# Designing a nanobody against ribosomal protein uL29

The target is large ribosomal subunit protein uL29 from the Bacteroidota/Chlorobiota group.

Target sequence: MKAHEIRQLTVEEIKKRIQDEEVNRGHLKFQLATRQLASPILVRASRRNIARLKTILNEKLSQENLKIENKGI

Starting nanobody (both chains are numbered sequentially): EVQLVESGGGLVQPGGSLRLSCAASGVTISDGIMGWFRQAPGKGREFVATHYEVLNDDRTNYADSVKGRFTISRDNAGNSVYLQMNSLRAEDTAVYYCLFRPFRGPLGSDDYDYWGQGTQVTVSS

Folding the sequences together gives this model.
Amino acid sequence: MKAHEIRQLTVEEIKKRIQDEEVNRGHLKFQLATRQLASPILVRASRRNIARLKTILNEKLSQENLKIENKGI
Amino acid sequence: EVQLVESGGGLVQPGGSLRLSCAASGVTISDGIMGWFRQAPGKGREFVATHYEVLNDDRTNYADSVKGRFTISRDNAGNSVYLQMNSLRAEDTAVYYCLFRPFRGPLGSDDYDYWGQGTQVTVSS
């Protein structure tokens, strides 16, 4: 999922997507350990997707918090 | 209906402590950013502190004037946020307001902010 697509999601949608991707990564790691996958490429890609989701979630919340901080006169 | 009710204000001597509470109803406080603002007589409303959760991590931010003296905390079970104020000074005298900005809805919209009615804190010898 590309960064601009993730930025269109709400905080709750991003949190749900992270949860779903972590479950999927667990399944891929099991398939790799039992040799149902020949390569760790899918596990590595899933980890990168989770990291991107978490990074954008932190950015959205930090930016929103700064807007709150700047509401003061 | 969303309501934020501040309590715990009062009169205290310089160097004293107070704990403010903000009880929320109609929202779940883990679903947004909680904050404290204050307004001294004849002045604008000024940022004091914010608290939000990112996954399982708590994030807090403070105005420079209160860092090291004030601590924001949250009780999800009681749906409440607190401001522990230590080493109080005369310049801390103000009406303190609780704010809630929900994650649900467009981020960056002031129309989604909920405010309490405030609680008076007076620091005087």

All structures and effects on binding here are computed predictions, not measurements.

## 1. F103M and L107K

This candidate ranks far lower than the starting design, which remains the baseline. In the binder's CDR3, Phe103 rests against the target's Val11 and Leu61, while Leu107 has no stable contact. The candidate cannot be docked with confidence. Flexible methionine may fit that hydrophobic patch less well than a ring, though the new lysine could also matter.

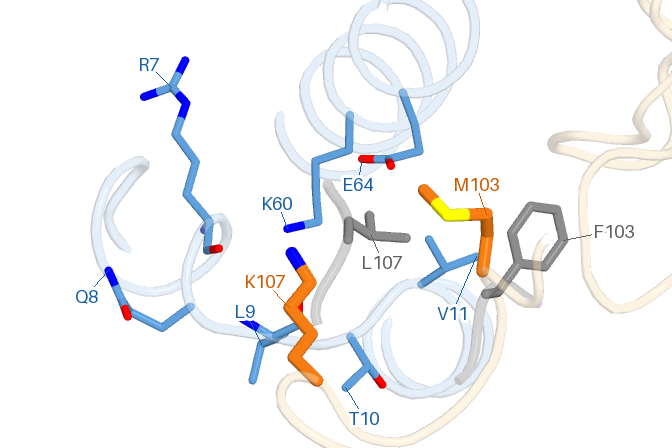
F103M and L107K overlaid on the baseline pose near target Val11 and Glu64, with old side chains gray, new ones orange and target residues blue. Throughout, dashed lines are the polar contacts of just the one model drawn; the discussion ignores those that don't recur across predictions.

## 2. R59P, G108E and D110E

These replacements rank lower, and the binding position becomes uncertain. Proline cannot supply the hydrogen bond that Arg59, in CDR2, makes to the target's Asn58. The CDR3 positions offer less explanation: Gly108 has no lasting contact, and Asp110 only grazes the target's Lys71.

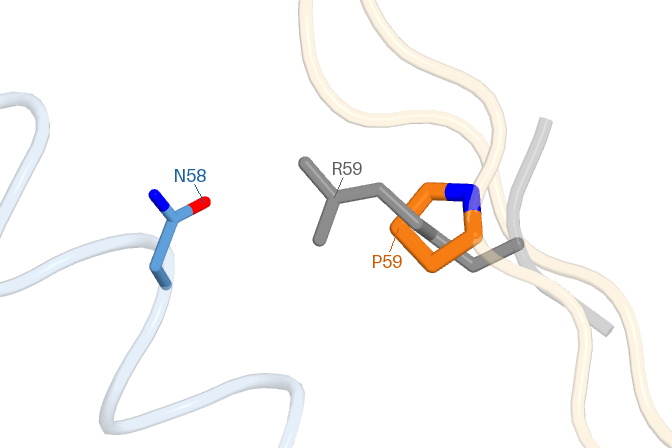
R59P beside target Asn58.

## 3. L55T, F103A and L107F

Predicted binding is much weaker, with no reliable placement. Leu55 in CDR2 lies against the target's Lys54 and Leu57. Shrinking both it and Phe103 plausibly strips away hydrophobic contact that a ring at the non-contacting position 107 cannot restore.

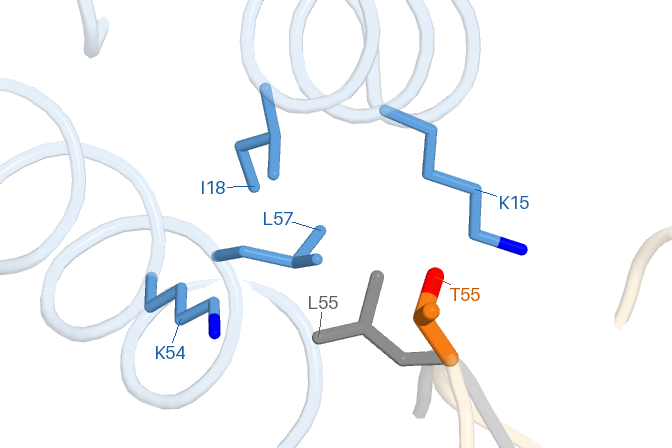
L55T overlaid on the baseline pose near target Lys54 and Leu57.

## 4. F103G and D113Y

The pair ranks far lower and yields no trustworthy complex. Glycine removes the side chain that meets the target's Val11 and Leu61. Neutral tyrosine gives up the salt bridge between CDR3's Asp113 and the target's Lys71. Either loss could be responsible.

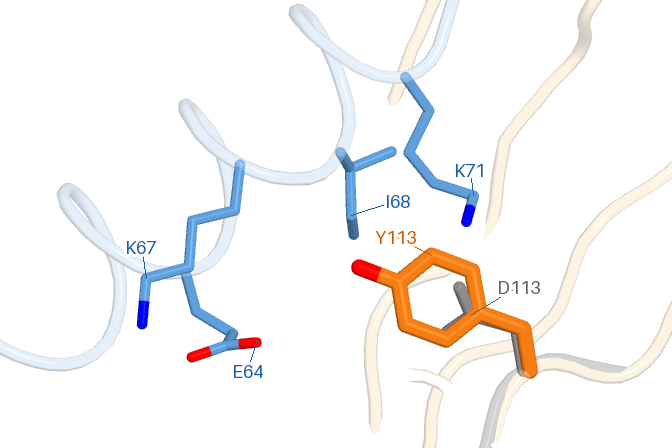
D113Y overlaid on the baseline pose near target Lys67, Ile68 and Lys71.

## 5. Y52S, L99P and D113L

This candidate is predicted to bind far more weakly, and its pose is unresolved. Tyr52 in CDR2 contacts the target's Leu61 and Asn65, and Leu99 in CDR3 contacts its Ile68 and Lys71. Both side chains shrink, proline may distort the base of CDR3, and leucine at 113 cannot form a salt bridge.

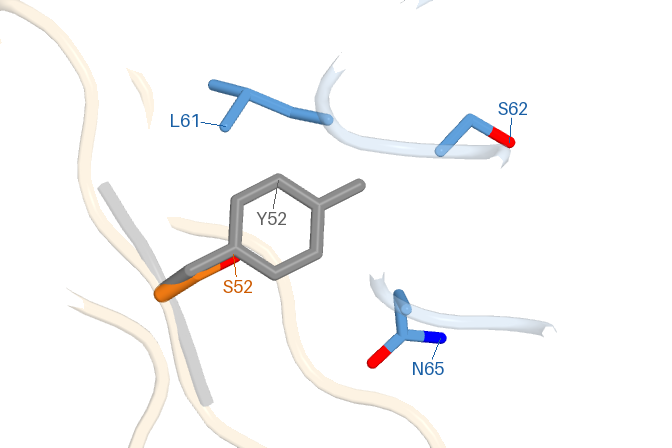
Y52S overlaid on the baseline pose near target Leu61, Ser62 and Asn65.

## 6. Y52I and L107D

The design ranks much lower and lacks a dependable pose. Isoleucine keeps position 52 hydrophobic but offers no polar group to the target's Asn65. Aspartate adds a charge at 107, where the baseline has no contact to explain an effect.

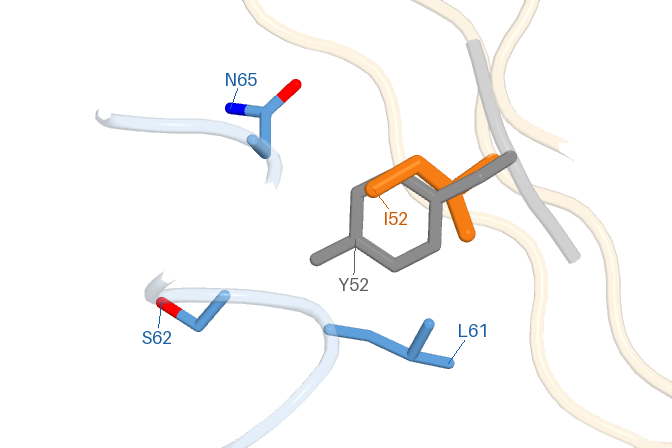
Y52I overlaid on the baseline pose near target Leu61, Ser62 and Asn65.

## 7. Y52R, G108S and D110E

Together these rank far lower, leaving the docking in doubt. A long, charged arginine may sit poorly beside the target's Leu61. Positions 108 and 110 have little or no baseline contact, but their replacements could alter the shape of CDR3.

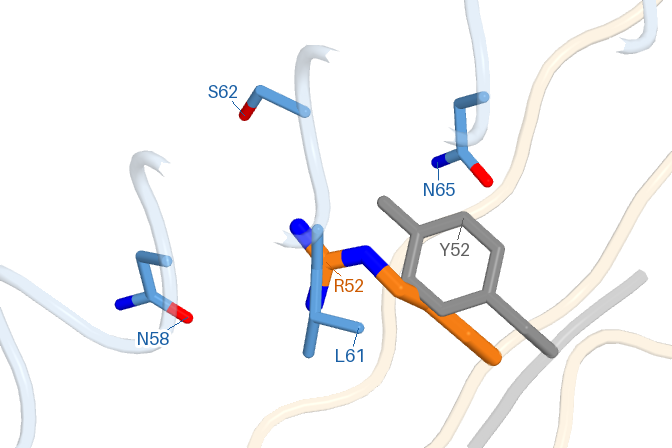
Y52R near target Asn58, Leu61, Ser62 and Asn65.

## 8. D31G and D110I

Binding is predicted to be much weaker, and no clear pose emerges. Asp31 in CDR1 has no regular partner and Asp110 only brushes the target's Lys71, so the contacts do not explain so large a drop. Both replacements remove negative charge, which may matter against this lysine-rich surface.

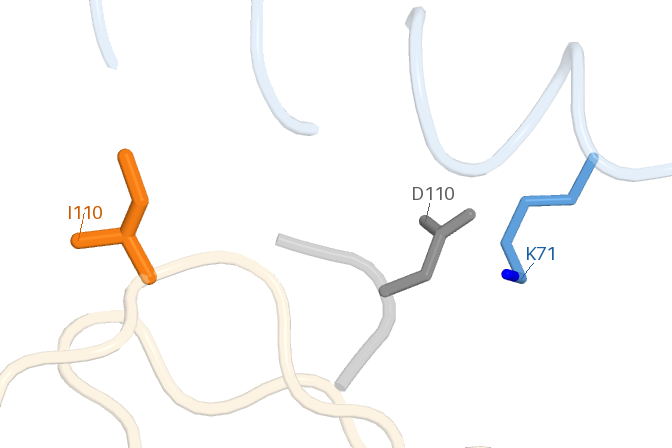
D110I overlaid on the baseline pose near target Lys71.

## 9. V54Y, R101F and L107W

The candidate ranks far lower and cannot be placed reliably. Arg101 in CDR3 forms a salt bridge with the target's Glu64 and touches Ile68. Phenylalanine forfeits that bridge, although it also removes a repulsion with the target's Lys71. Tyrosine may crowd the target's Leu57 and Leu61, where Val54 fits, and tryptophan adds bulk at the non-contacting position 107.

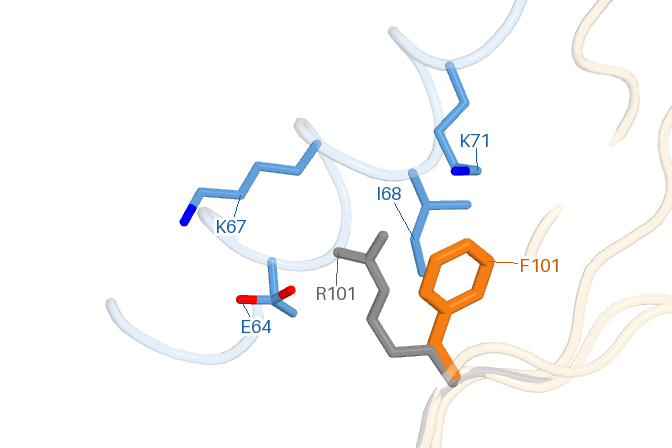
R101F overlaid on the baseline pose near target Glu64, Lys67, Ile68 and Lys71.

## 10. D57T and G108R

This pair ranks higher and becomes the baseline. Neither binder position, 57 in CDR2 or 108 in CDR3, holds a contact before or after. Elsewhere, Val54 gains contact with the target's Asn58, while Arg59 loses its hydrogen bond to that residue. The benefit may be indirect, through loop shape or charge, and cannot be assigned to either replacement.

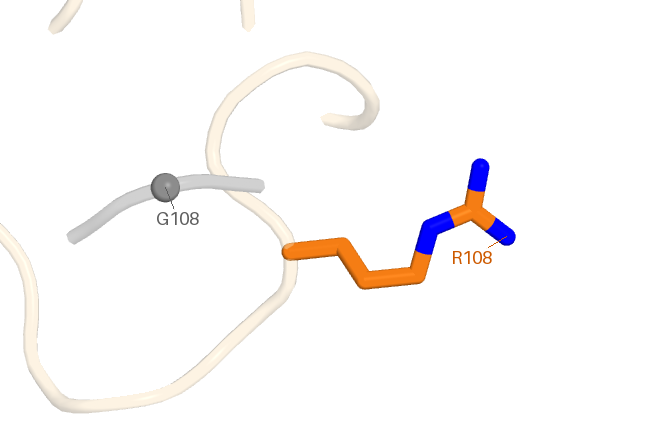
G108R, with the old binder overlaid on the new pose and no target residue close enough to draw.

## 11. Y52T, L99S and D113E

Against the new baseline, this candidate ranks far lower and has no convincing pose. Threonine trades the ring beside the target's Leu61 and Asn65 for a small polar group, and glutamate keeps the charge facing its Lys71. Serine removes Leu99's hydrophobic contact with the target's Ile68, a plausible but unproven cause.

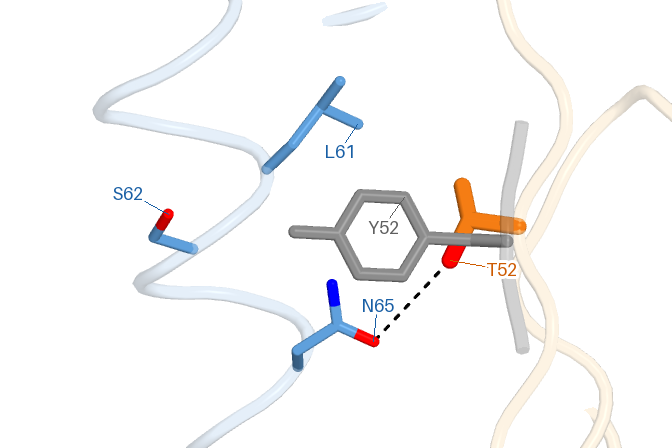
Y52T near target Leu61, Ser62 and Asn65.

## 12. Y52I, L55Q and D113W

Much weaker binding is predicted, with the complex left uncertain. Position 52 loses its ring, position 55 turns polar beside the target's Leu57, and bulky tryptophan abolishes the salt bridge to the target's Lys71. Any of these could contribute.

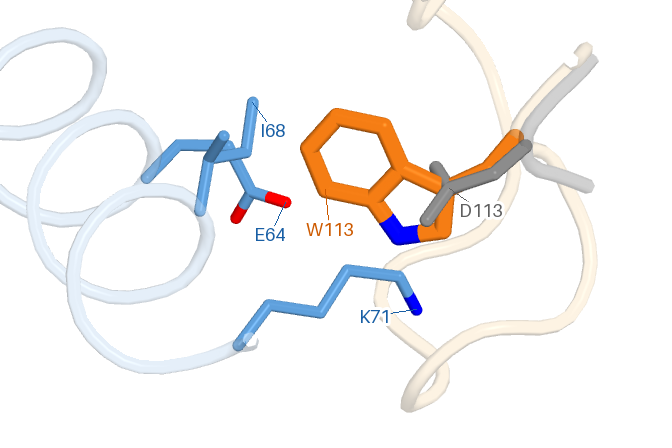
D113W overlaid on the baseline pose near target Glu64, Ile68 and Lys71.

## 13. Y52T, P102D and D113E

This candidate is predicted to bind far more tightly and becomes the baseline, retaining D57T and G108R. Thr52 hydrogen-bonds to the target's Asn65, taking over from the binder's Thr50. Glu113, longer than aspartate, forms salt bridges with the target's Lys67 as well as Lys71 and touches Ile68. Asp102 in CDR3 has no stable contact, just as proline had none. Elsewhere, Asp31 gains a salt bridge to the target's Lys15, despite nearing the like-charged Glu12.

Candidate 11 shares Y52T and D113E, so these two do not guarantee a gain. Keeping Leu99, replacing Pro102 (perhaps freeing the loop), or both must make the difference.

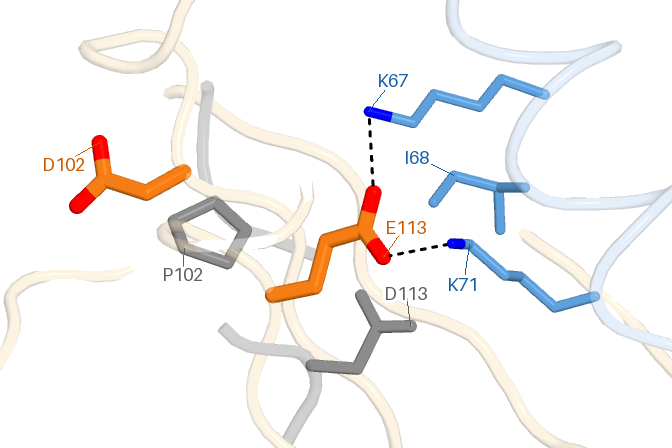
D113E and P102D, with target Lys67, Ile68 and Lys71.

## 14. D31F and F103M

The pair ranks far lower. Phe31 touches the target's Val11, Glu12 and Lys15 but cannot keep the Lys15 salt bridge. Met103 still reaches the target's Val11 and Glu64, yet loses Phe103's contact with Leu61 and its backbone hydrogen bond to Glu12. CDR2 also shifts away from the target's Lys15 and Gln19 toward Leu57. The added hydrophobic contact apparently fails to offset these losses.

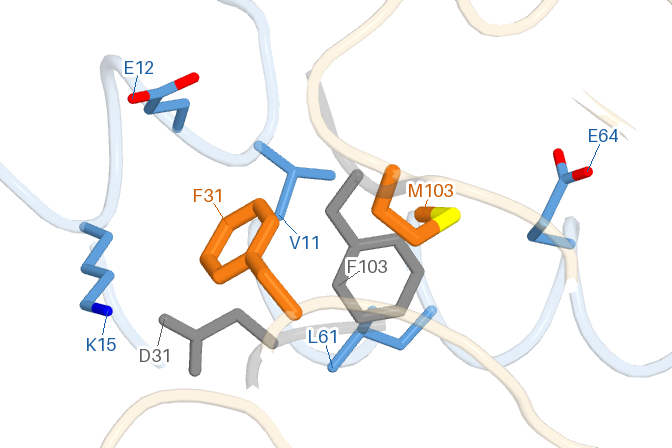
F103M and D31F among target Val11, Glu12, Lys15, Leu61 and Glu64.

## 15. P106Y and E113M

These replacements rank much lower, and confidence in the pose disappears. Methionine has roughly glutamate's reach but no charge for the target's Lys67 and Lys71. Tyrosine may also disturb CDR3 where Pro106 now sits against the target's Thr10.

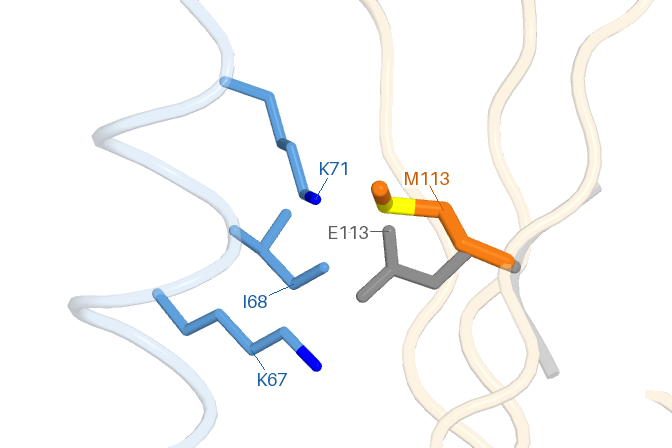
E113M overlaid on the baseline pose near target Lys67, Ile68 and Lys71.

## 16. L55Y, F103L and G105D

Predicted binding is far weaker, without a settled pose. In the baseline, Leu55 nestles against the target's Lys15, Ile18 and Gln19, where tyrosine may be too large. Leucine at 103 stays hydrophobic but lacks the flat ring. Gly105 skims the target's Thr10 and Glu64, so aspartate there risks repulsion from that glutamate.

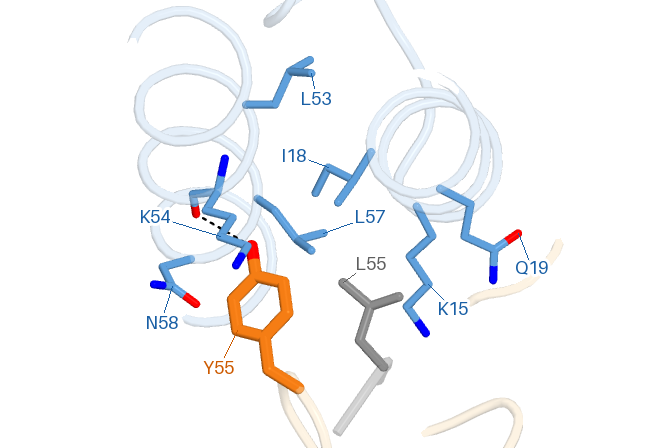
L55Y near target Lys15, Ile18, Gln19 and Leu57.

## 17. R59Y, L107R and D110E

This candidate ranks far lower, and all three positions lose contacts. Arg59 in the current baseline hydrogen-bonds to the target's Asn58 and Ser62, whereas Tyr59 merely grazes Asn65. Leu107 now lies along the target's Gln63, Glu64 and Lys67, with a backbone hydrogen bond to Lys67; Arg107 makes no lasting contact. Glu110 loses Asp110's salt bridges to the target's Lys67 and Lys71 despite keeping the charge. Ser109 also releases the target's Lys67, suggesting that this stretch of CDR3 pulls away.

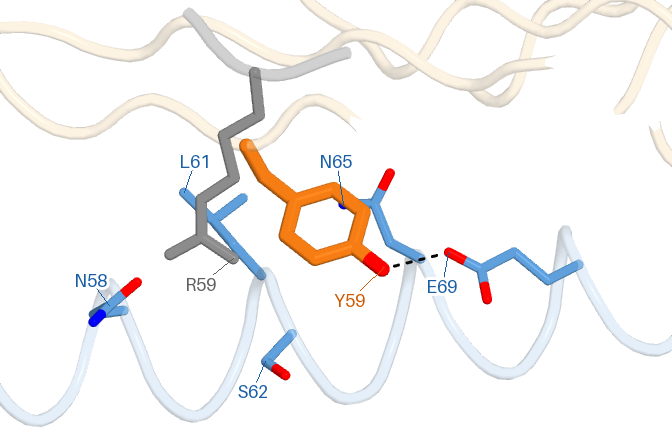
R59Y near target Asn58, Ser62 and Asn65.

## 18. F103T, D110T and E113F

The design ranks far lower and has no credible docking position. It removes the ring against the target's Val11 and Leu61, along with the acidic side chains paired with its Lys67 and Lys71. These combined losses probably explain the drop.

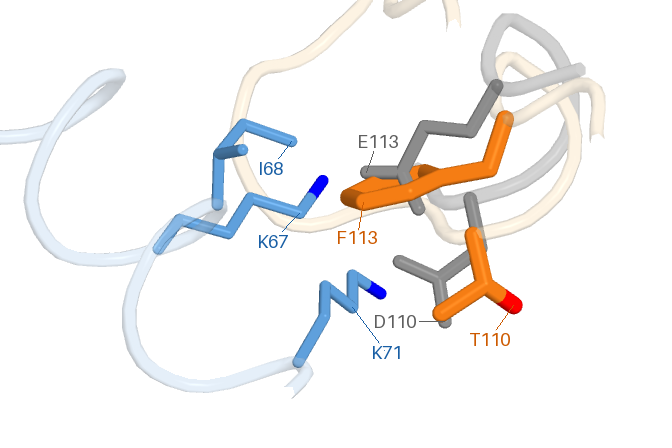
E113F and D110T overlaid on the baseline pose near target Lys67, Ile68 and Lys71.

## What this target wants from a binder

The best design is candidate 13, carrying Y52T, D57T, P102D, G108R and D113E. It ranks far higher than the start, and its interface is predicted with confidence.

Final sequence: EVQLVESGGGLVQPGGSLRLSCAASGVTISDGIMGWFRQAPGKGREFVATHTEVLNTDRTNYADSVKGRFTISRDNAGNSVYLQMNSLRAEDTAVYYCLFRDFRGPLRSDDYEYWGQGTQVTVSS

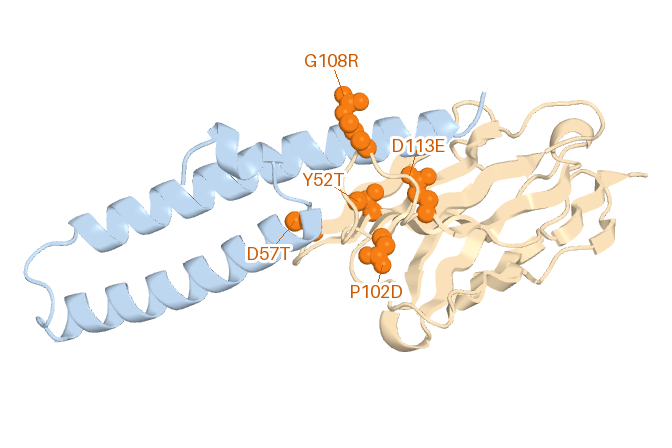
The final complex, with the target pale blue, the binder pale orange and side chains that differ from the start as orange spheres.

The predictions favor acidic side chains facing the target's lysines: Asp110 and Glu113 for Lys67 and Lys71, and Asp31 for Lys15. The binder's Arg101 supplies the opposite charge for the target's Glu64. Hydrogen bonds come from a small Thr52 to the target's Asn65 and a long Arg59 to its Asn58 and Ser62.

The favored hydrophobic contacts place Phe103 against the target's Val11 and Leu61, Leu55 against Ile18, Leu107 along Gln63, Glu64 and Lys67, and Leu99 against Ile68. The binder's unchanged Ile33 and Phe37 also cover the target's Ile68.

The predictions argue against removing the charge at binder positions 31, 110 or 113, and against replacing Phe103, Leu99, Leu107 or Arg59. Even glutamate at 110 appears only in lower-ranking candidates. Because every candidate combines replacements, these preferences are inferred from patterns, and no single residue's contribution is isolated.